The binder covered a surface of the target made of several β-strands and their neighboring loops, where small hydrophobic side chains and glycines lay among polar and charged residues. The target was the small ribosomal subunit protein eS6 from Halorhabdus, or possibly one domain of it.

Target sequence: MADFTVAVADPDTGDTYQVDVDGQNANRFMGREIGDDVAGSAVGLDGFTLSLTGGSDDAGRPLREDVRGPDLKSVLLEGGTGFNPDREGERKRVTVRGREVSDAVRQLNVRIVEHGEGDVAELLSDDE

The starting design was a helical minibinder of 82 residues: DEDEDEEDLSEDEQDFLAWIDLFFSSFTPEEAEAFLKHNPGFLYRQARLYASGEDRAAVRRFLRRVLRVFRRYLRRRRRRRR

In silico complex, binder last:
Amino acid sequence: MADFTVAVADPDTGDTYQVDVDGQNANRFMGREIGDDVAGSAVGLDGFTLSLTGGSDDAGRPLREDVRGPDLKSVLLEGGTGFNPDREGERKRVTVRGREVSDAVRQLNVRIVEHGEGDVAELLSDDE
Amino acid sequence: DEDEDEEDLSEDEQDFLAWIDLFFSSFTPEEAEAFLKHNPGFLYRQARLYASGEDRAAVRRFLRRVLRVFRRYLRRRRRRRR
């Protein structure tokens, strides 16, 4: 049974929002990969379009776009997008999860890429 | 900026920082700051995975030390973002 916490980033404001999804809404993420679009209705943003940007599994291992499938892989970090080149000992071995969403995932990160109607903060407010 | 030097960080702290780099790699600096503000429990739990076997106070110190370095990275990334 899939159950995710989804962090929704709004690039227009720089804010992020957390939305818990389960059931049919969670199923909309199953099998998707980092880089795929997902309809915003999955998080209550009808008419918006989201892009899947990352996440982590239930043991905290991050999803990695350059690793295919949903399984764990041991990778060697020598440099890259998130690596600071000023660090000594640039090579580190880490365990990551592949880019495909599965029921092993706990945290998903998405970014709004097309806005629909309405104020994101109002639509996603937990203060109701 | 001697507090930004990884030579103060243990091997486990460096591994956690590498995790942070991977996890936040697609975030803008503003998005990352918002996530850190809204998810302190998540970060503590992640820090615990890398500081396994340590007591709560030690895990908090572990997290604080690594986040200090990460905030430096966020400042650098703000200047590189277009």

All structures and binding effects here came from computation, not from experiment. Each design made one or two swaps in the binder and was compared with the reference, the best design up to that point.

## Design 1: Leu22Trp + Thr28Ala

Leu22Trp + Thr28Ala ranked worse than the starting design. Leu22, in the binder's first helix, had rested against the target's Pro62, Arg64 and Leu77, while the binder's loop residue Thr28 only grazed target Arg111. The variant could not be placed reliably. Tryptophan may have been too bulky, but the two effects could not be separated.

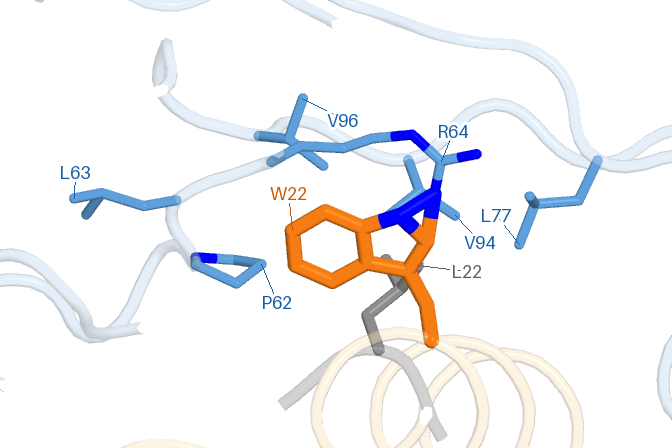
Leu22Trp near target Pro62, Arg64 and Leu77, with the old side chain gray, the new one orange and target residues blue. Dashes in these pictures mark polar contacts in a single prediction; the text counts only contacts that most of the models share.

## Design 2: Gln14Arg + Trp19Lys

Gln14Arg + Trp19Lys was predicted to impair binding. In the first helix, Gln14 had touched the target's Lys92, and Trp19 had covered target Pro62 while hydrogen-bonding to the Gly60 backbone. No dependable binding mode emerged. Either a positive charge near Lys92 or the loss of the aromatic ring could have been responsible.

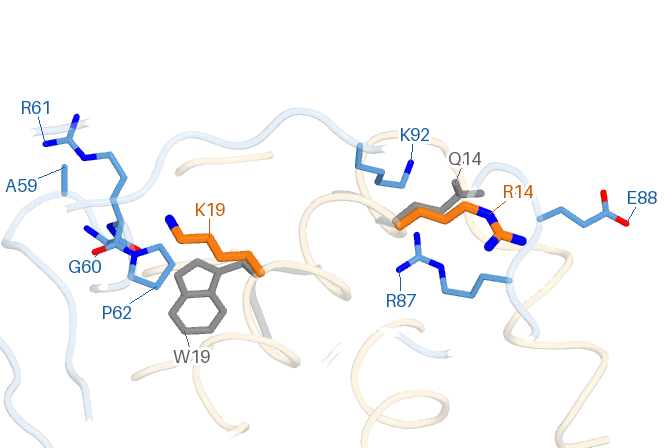
Gln14Arg + Trp19Lys overlaid on the reference pose, with target Gly60, Pro62 and Lys92.

## Design 3: Trp19Phe

Trp19Phe was predicted to boost binding. Phenylalanine gave up the hydrogen bond but lay against the target's Gly60 and Pro62, whose exposed backbone and ring suit a flat side chain. Elsewhere, binder Leu17 reached target Phe83, and binder Glu31 gained a backbone hydrogen bond to target Thr16. The smaller ring may have let the binder settle differently. This became the reference.

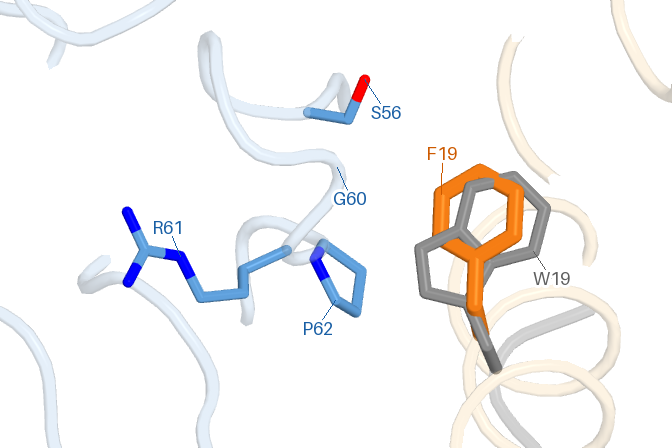
Trp19Phe beside target Ser56, Gly60 and Pro62.

## Design 4: Ser26Gly + Asn39Phe

The pair Ser26Gly + Asn39Phe ranked better. Both positions lay in binder loops. Gly26 lost serine's contact with target Thr53 but kept the backbone hydrogen bond to Arg111. Whereas Asn39 had met only the target's Gln18, Phe39 spread across Ala7, Thr16, Tyr17 and Gln18.

Broader coverage of these strands was a plausible benefit, although the whole binder shifted and neither swap was tested alone. Both were carried forward.

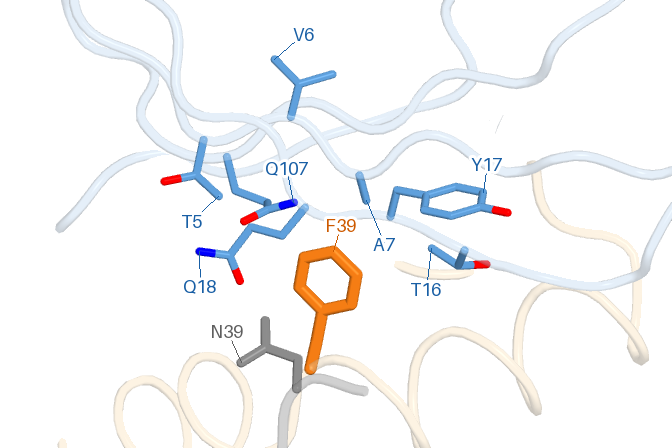
Asn39Phe with target Ala7, Thr16, Tyr17 and Gln18.

## Design 5: Asp21Ser

Asp21Ser was expected to reduce affinity. From the first helix, Asp21 had touched the target's Gly82 and Phe83. Serine hydrogen-bonded to the Gly82 backbone but no longer reached Phe83, and binder Tyr73 also lost that ring. New contacts, including a salt bridge from binder Arg72 to target Asp86, apparently did not compensate.

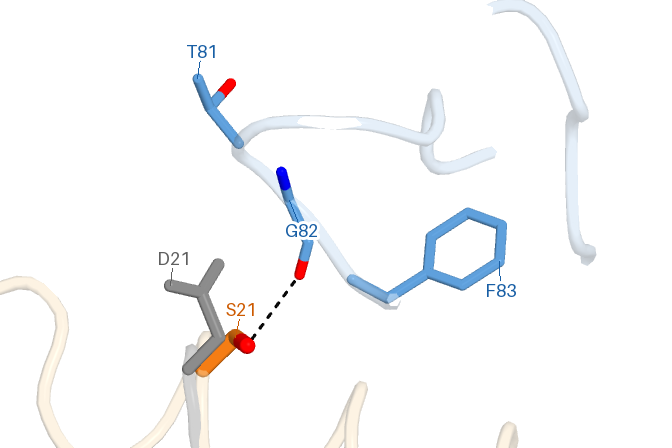
Asp21Ser next to target Thr81, Gly82 and Phe83.

## Design 6: Phe23Met

With Phe23Met, the design ranked far worse. Phe23, in the first helix, had lain over the target's Gly55, Ser56, Gln107 and Asn109; with methionine, the binder's position became uncertain. Small residues such as glycine and serine leave room for a flat ring, and a flexible chain probably filled that space poorly despite being hydrophobic.

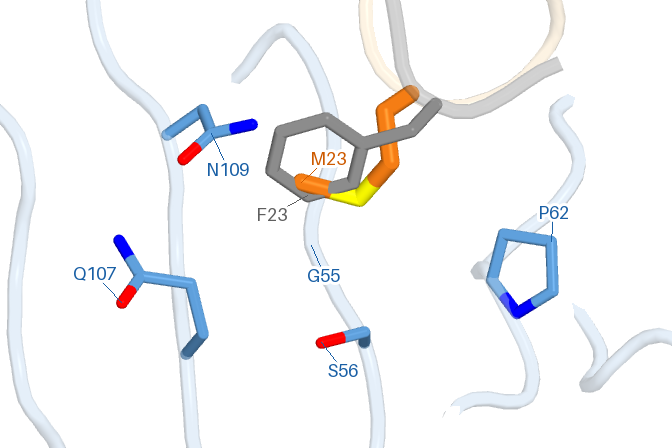
Phe23Met among target Gly55, Ser56, Gln107 and Asn109.

## Design 7: Phe27Gln

Phe27Gln was predicted to be tolerated, ranking about level with the reference. The ring, in the loop after the binder's first helix, had leaned on target Asn109, whereas glutamine only brushed Thr53, Asn109 and Arg111. This suggested that the ring added little on this polar patch. The swap was not kept.

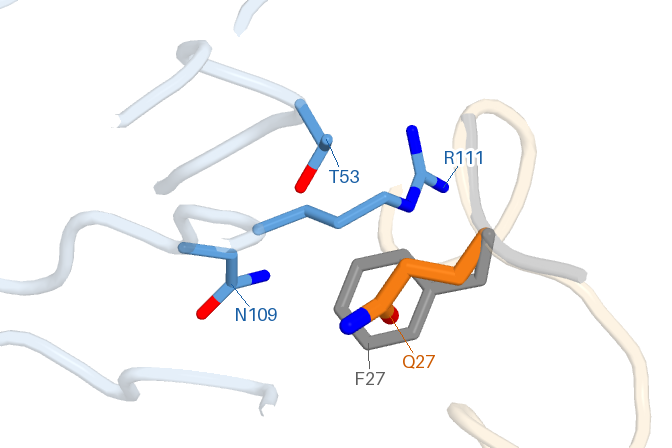
Phe27Gln facing target Thr53, Asn109 and Arg111.

## Design 8: Leu22Glu

Leu22Glu was predicted to be severely damaging. Leucine had nestled against the target's Pro62 and Arg64; glutamate still touched Pro62 and formed a salt bridge with Arg64. The cost of stripping water from a carboxylate in a largely nonpolar site probably outweighed that attractive pairing.

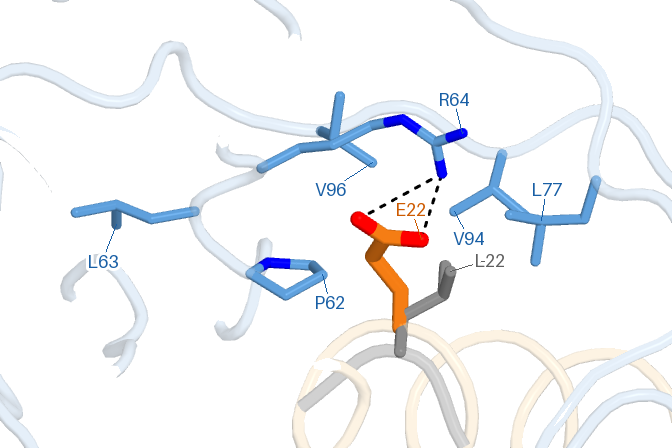
Leu22Glu with target Pro62, Arg64, Leu77 and Val94.

## Design 9: Phe35His + Phe39Ala

Phe35His + Phe39Ala was expected to reduce affinity sharply. Phe35, in the second helix, had contacted the target's Ala7 and Gln107, and Phe39 had covered Ala7 and Thr16 through Gln18. No trustworthy complex was obtained. Making one ring polar and removing the other likely weakened a shared hydrophobic patch, though each swap's part was unknown.

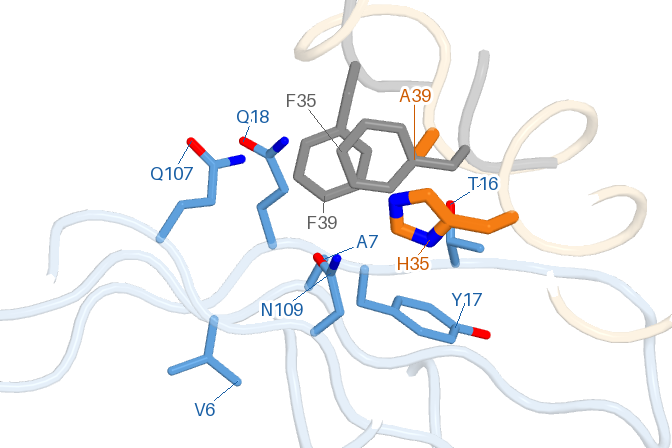
Phe35His + Phe39Ala over target Ala7, Thr16, Tyr17, Gln18 and Gln107.

## Design 10: Glu6Phe + Phe23Lys

Glu6Phe + Phe23Lys ranked far below the reference. Glu6, in the binder's opening loop, had made no lasting target contact, while Phe23 had occupied the patch around target Gly55 and Gln107. The variant's placement was unreliable. Given design 6, replacing the ring with a charged chain was the likelier cause, although it was not isolated.

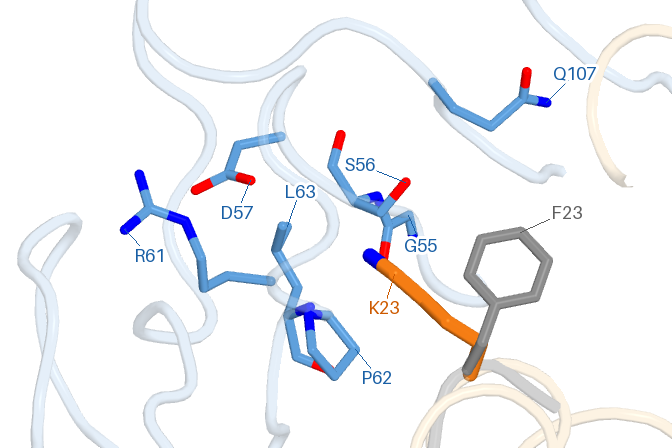
Phe23Lys overlaid on the reference pose, near target Gly55, Ser56 and Gln107.

## Design 11: Leu17Ile + Phe23Met

Leu17Ile + Phe23Met was predicted to diminish binding greatly. Leu17, in the first helix, had no consistent target contact in this reference, and the variant found no convincing fit. Phe23Met alone had already done similar harm, so the lost ring was a sufficient explanation, and isoleucine offered no rescue.

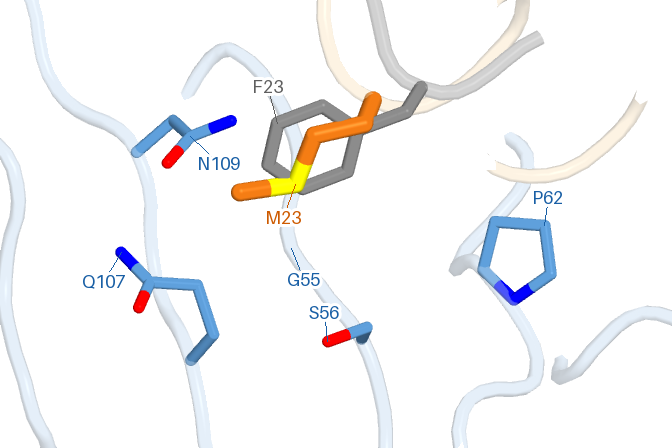
Phe23Met with target Gly55, Ser56, Pro62, Gln107 and Asn109.

## Design 12: Leu17Trp + Phe19Ala

The combination Leu17Trp + Phe19Ala ranked much worse. Phe19 had covered the target's Ser56, Gly60 and Pro62, while Leu17 had no regular partner. How the variant would sit remained unclear. Alanine presumably left that surface uncovered, but the added bulk at position 17 might also have interfered.

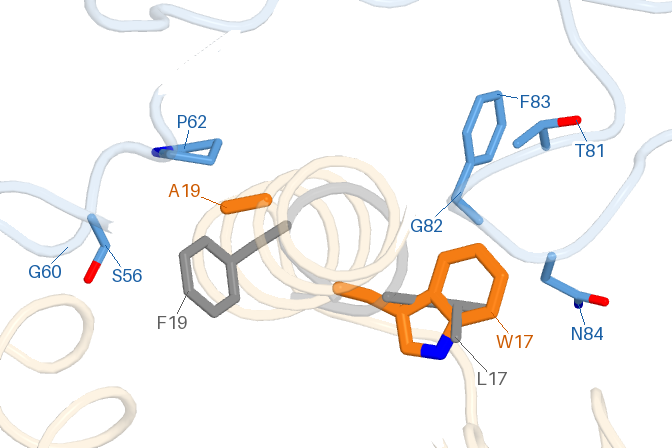
Leu17Trp + Phe19Ala with target Ser56, Gly60, Pro62 and Phe83.

## Design 13: Phe19Trp

Phe19Trp left predicted binding essentially unchanged. Tryptophan restored the hydrogen bond to the target's Gly60 backbone and stayed on Pro62. However, binder Tyr50 lost its own bond to Gly60, and binder Leu49 left target Ala59, so gains and losses may have canceled.

Phenylalanine's advantage in design 3 thus seemed to depend on the surrounding sequence or pose. Phe19 stayed in the reference.

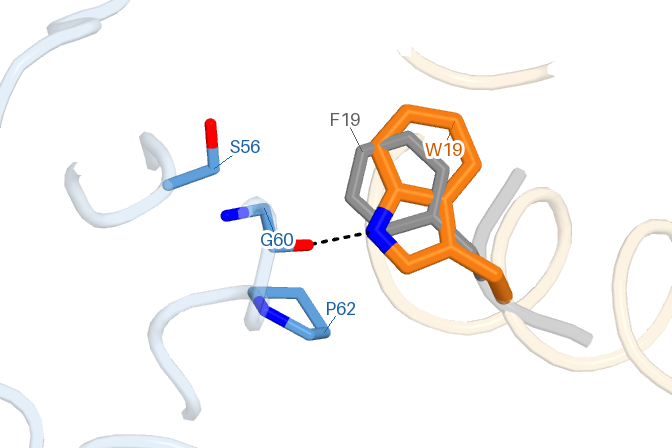
Phe19Trp against target Ser56, Gly60 and Pro62.

## Design 14: Gln14Glu + Phe27Met

Gln14Glu + Phe27Met was predicted to improve binding. Gln14 had by then lost steady contact with the target, and Glu14 sat near the like-charged target Glu90, hardly an obvious benefit. Met27 rested on target Asn109 as phenylalanine had, while binder Tyr73 gained a hydrogen bond to target Asn84. The contacts at the swapped positions did not explain the gain. Both swaps entered the reference.

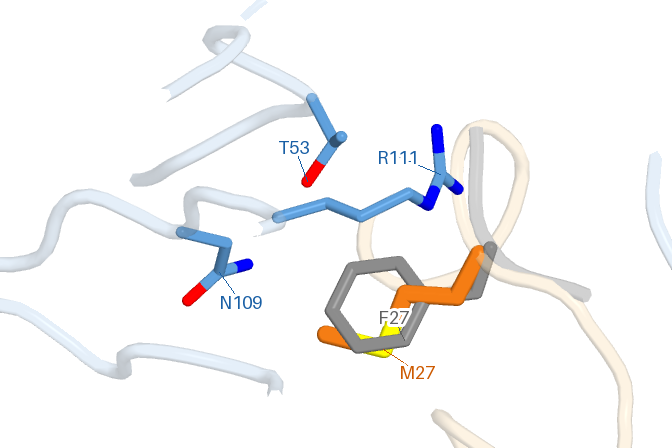
Phe27Met beside target Thr53, Asn109 and Arg111.

## Design 15: Leu22Ile

Leu22Ile was expected to enhance affinity. Isoleucine met the same target residues as leucine, Pro62, Arg64 and Leu77, and binder Arg77 gained a hydrogen bond to the target's Gly82 backbone. Branching closer to the main chain may have improved the fit while preserving size and nonpolar character. The swap was carried forward.

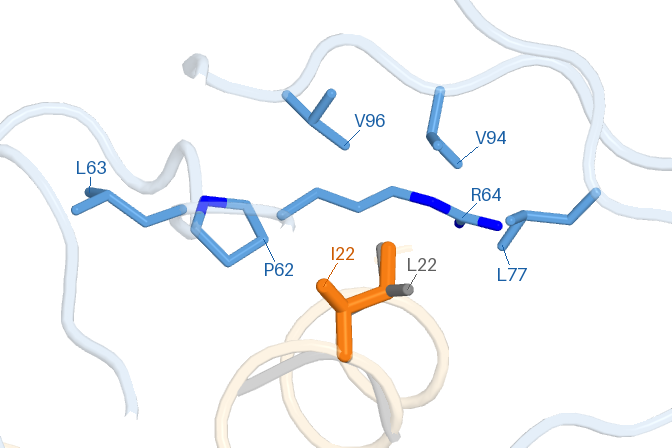
Leu22Ile amid target Pro62, Arg64, Leu77 and Val94.

## Design 16: Gln46Asn

Gln46Asn ranked about the same as the reference. At this position in the third helix, both amides only skimmed the target's Gly60, so shortening the side chain probably had little to disturb. Gln46 was retained.

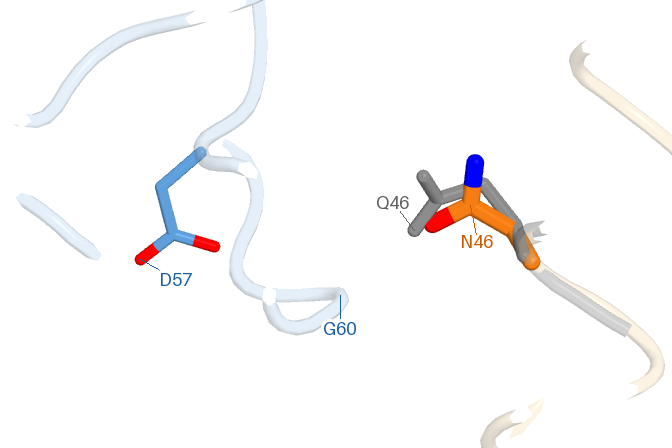
Gln46Asn near target Asp57 and Gly60.

## Design 17: Met27Phe

Met27Phe was predicted to impair binding severely. Both side chains touched target Asn109, but binder Asp21 lost its hydrogen bonds to the target's Thr81 and the backbone of Phe83 and Asn84, gaining one to the Gly82 backbone instead. The rigid ring may have altered how the first helix sat. This reversal supported a role for Met27 in design 14, though it said nothing about Glu14 alone. Methionine was kept.

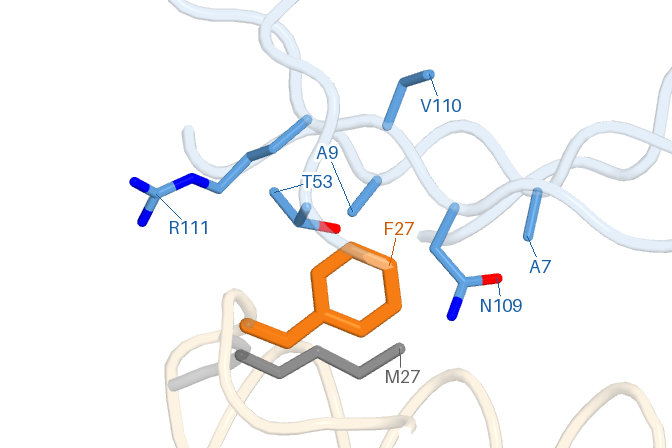
Met27Phe with target Thr53, Asn109 and Arg111.

## The resulting binder

The best overall was design 15, which carried Gln14Glu + Trp19Phe + Leu22Ile + Ser26Gly + Phe27Met + Asn39Phe. It ranked far better than the starting design, and its interface was modeled with confidence.

Final sequence: DEDEDEEDLSEDEEDFLAFIDIFFSGMTPEEAEAFLKHFPGFLYRQARLYASGEDRAAVRRFLRRVLRVFRRYLRRRRRRRR

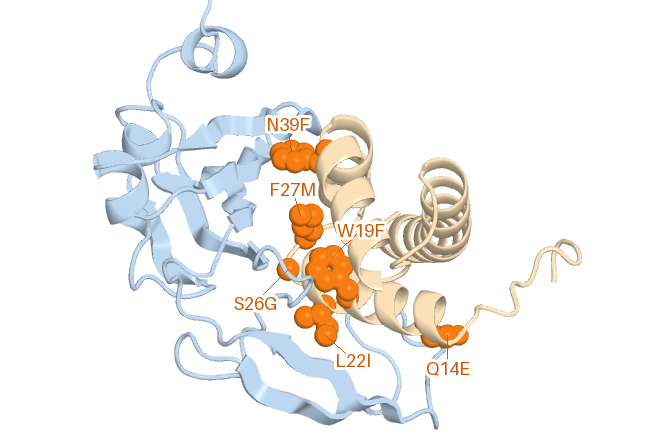
The whole final complex, with the target pale blue, the binder pale orange and side chains that differ from the start as orange spheres.

## What the target wanted

The predictions favored a hydrophobic face on the binder's first helix: Phe23 over target Gly55 and Ser56, an aromatic residue at 19 against Gly60 and Pro62, and a compact aliphatic residue at 22, preferably isoleucine, beside Pro62, Arg64 and Leu77. They also favored flexible Met27 at target Asn109 and, on evidence from paired swaps only, Phe35 and Phe39 over the strands around target Ala7.

In the final model, binder Asp21 hydrogen-bonded to the target loop from Thr81 to Asn84, and binder Phe24, Phe70, Tyr73 and Leu74 gathered around target Phe83. Binder Asp15, Glu31 and Arg76 formed salt bridges with target Lys92, Arg111 and Asp86, respectively. Of these binder positions, only 21 was varied.

The predictions argued against removing the ring at 23, shortening Asp21 to serine, restoring phenylalanine at 27, or placing a negative charge at 22, even where it could form a salt bridge.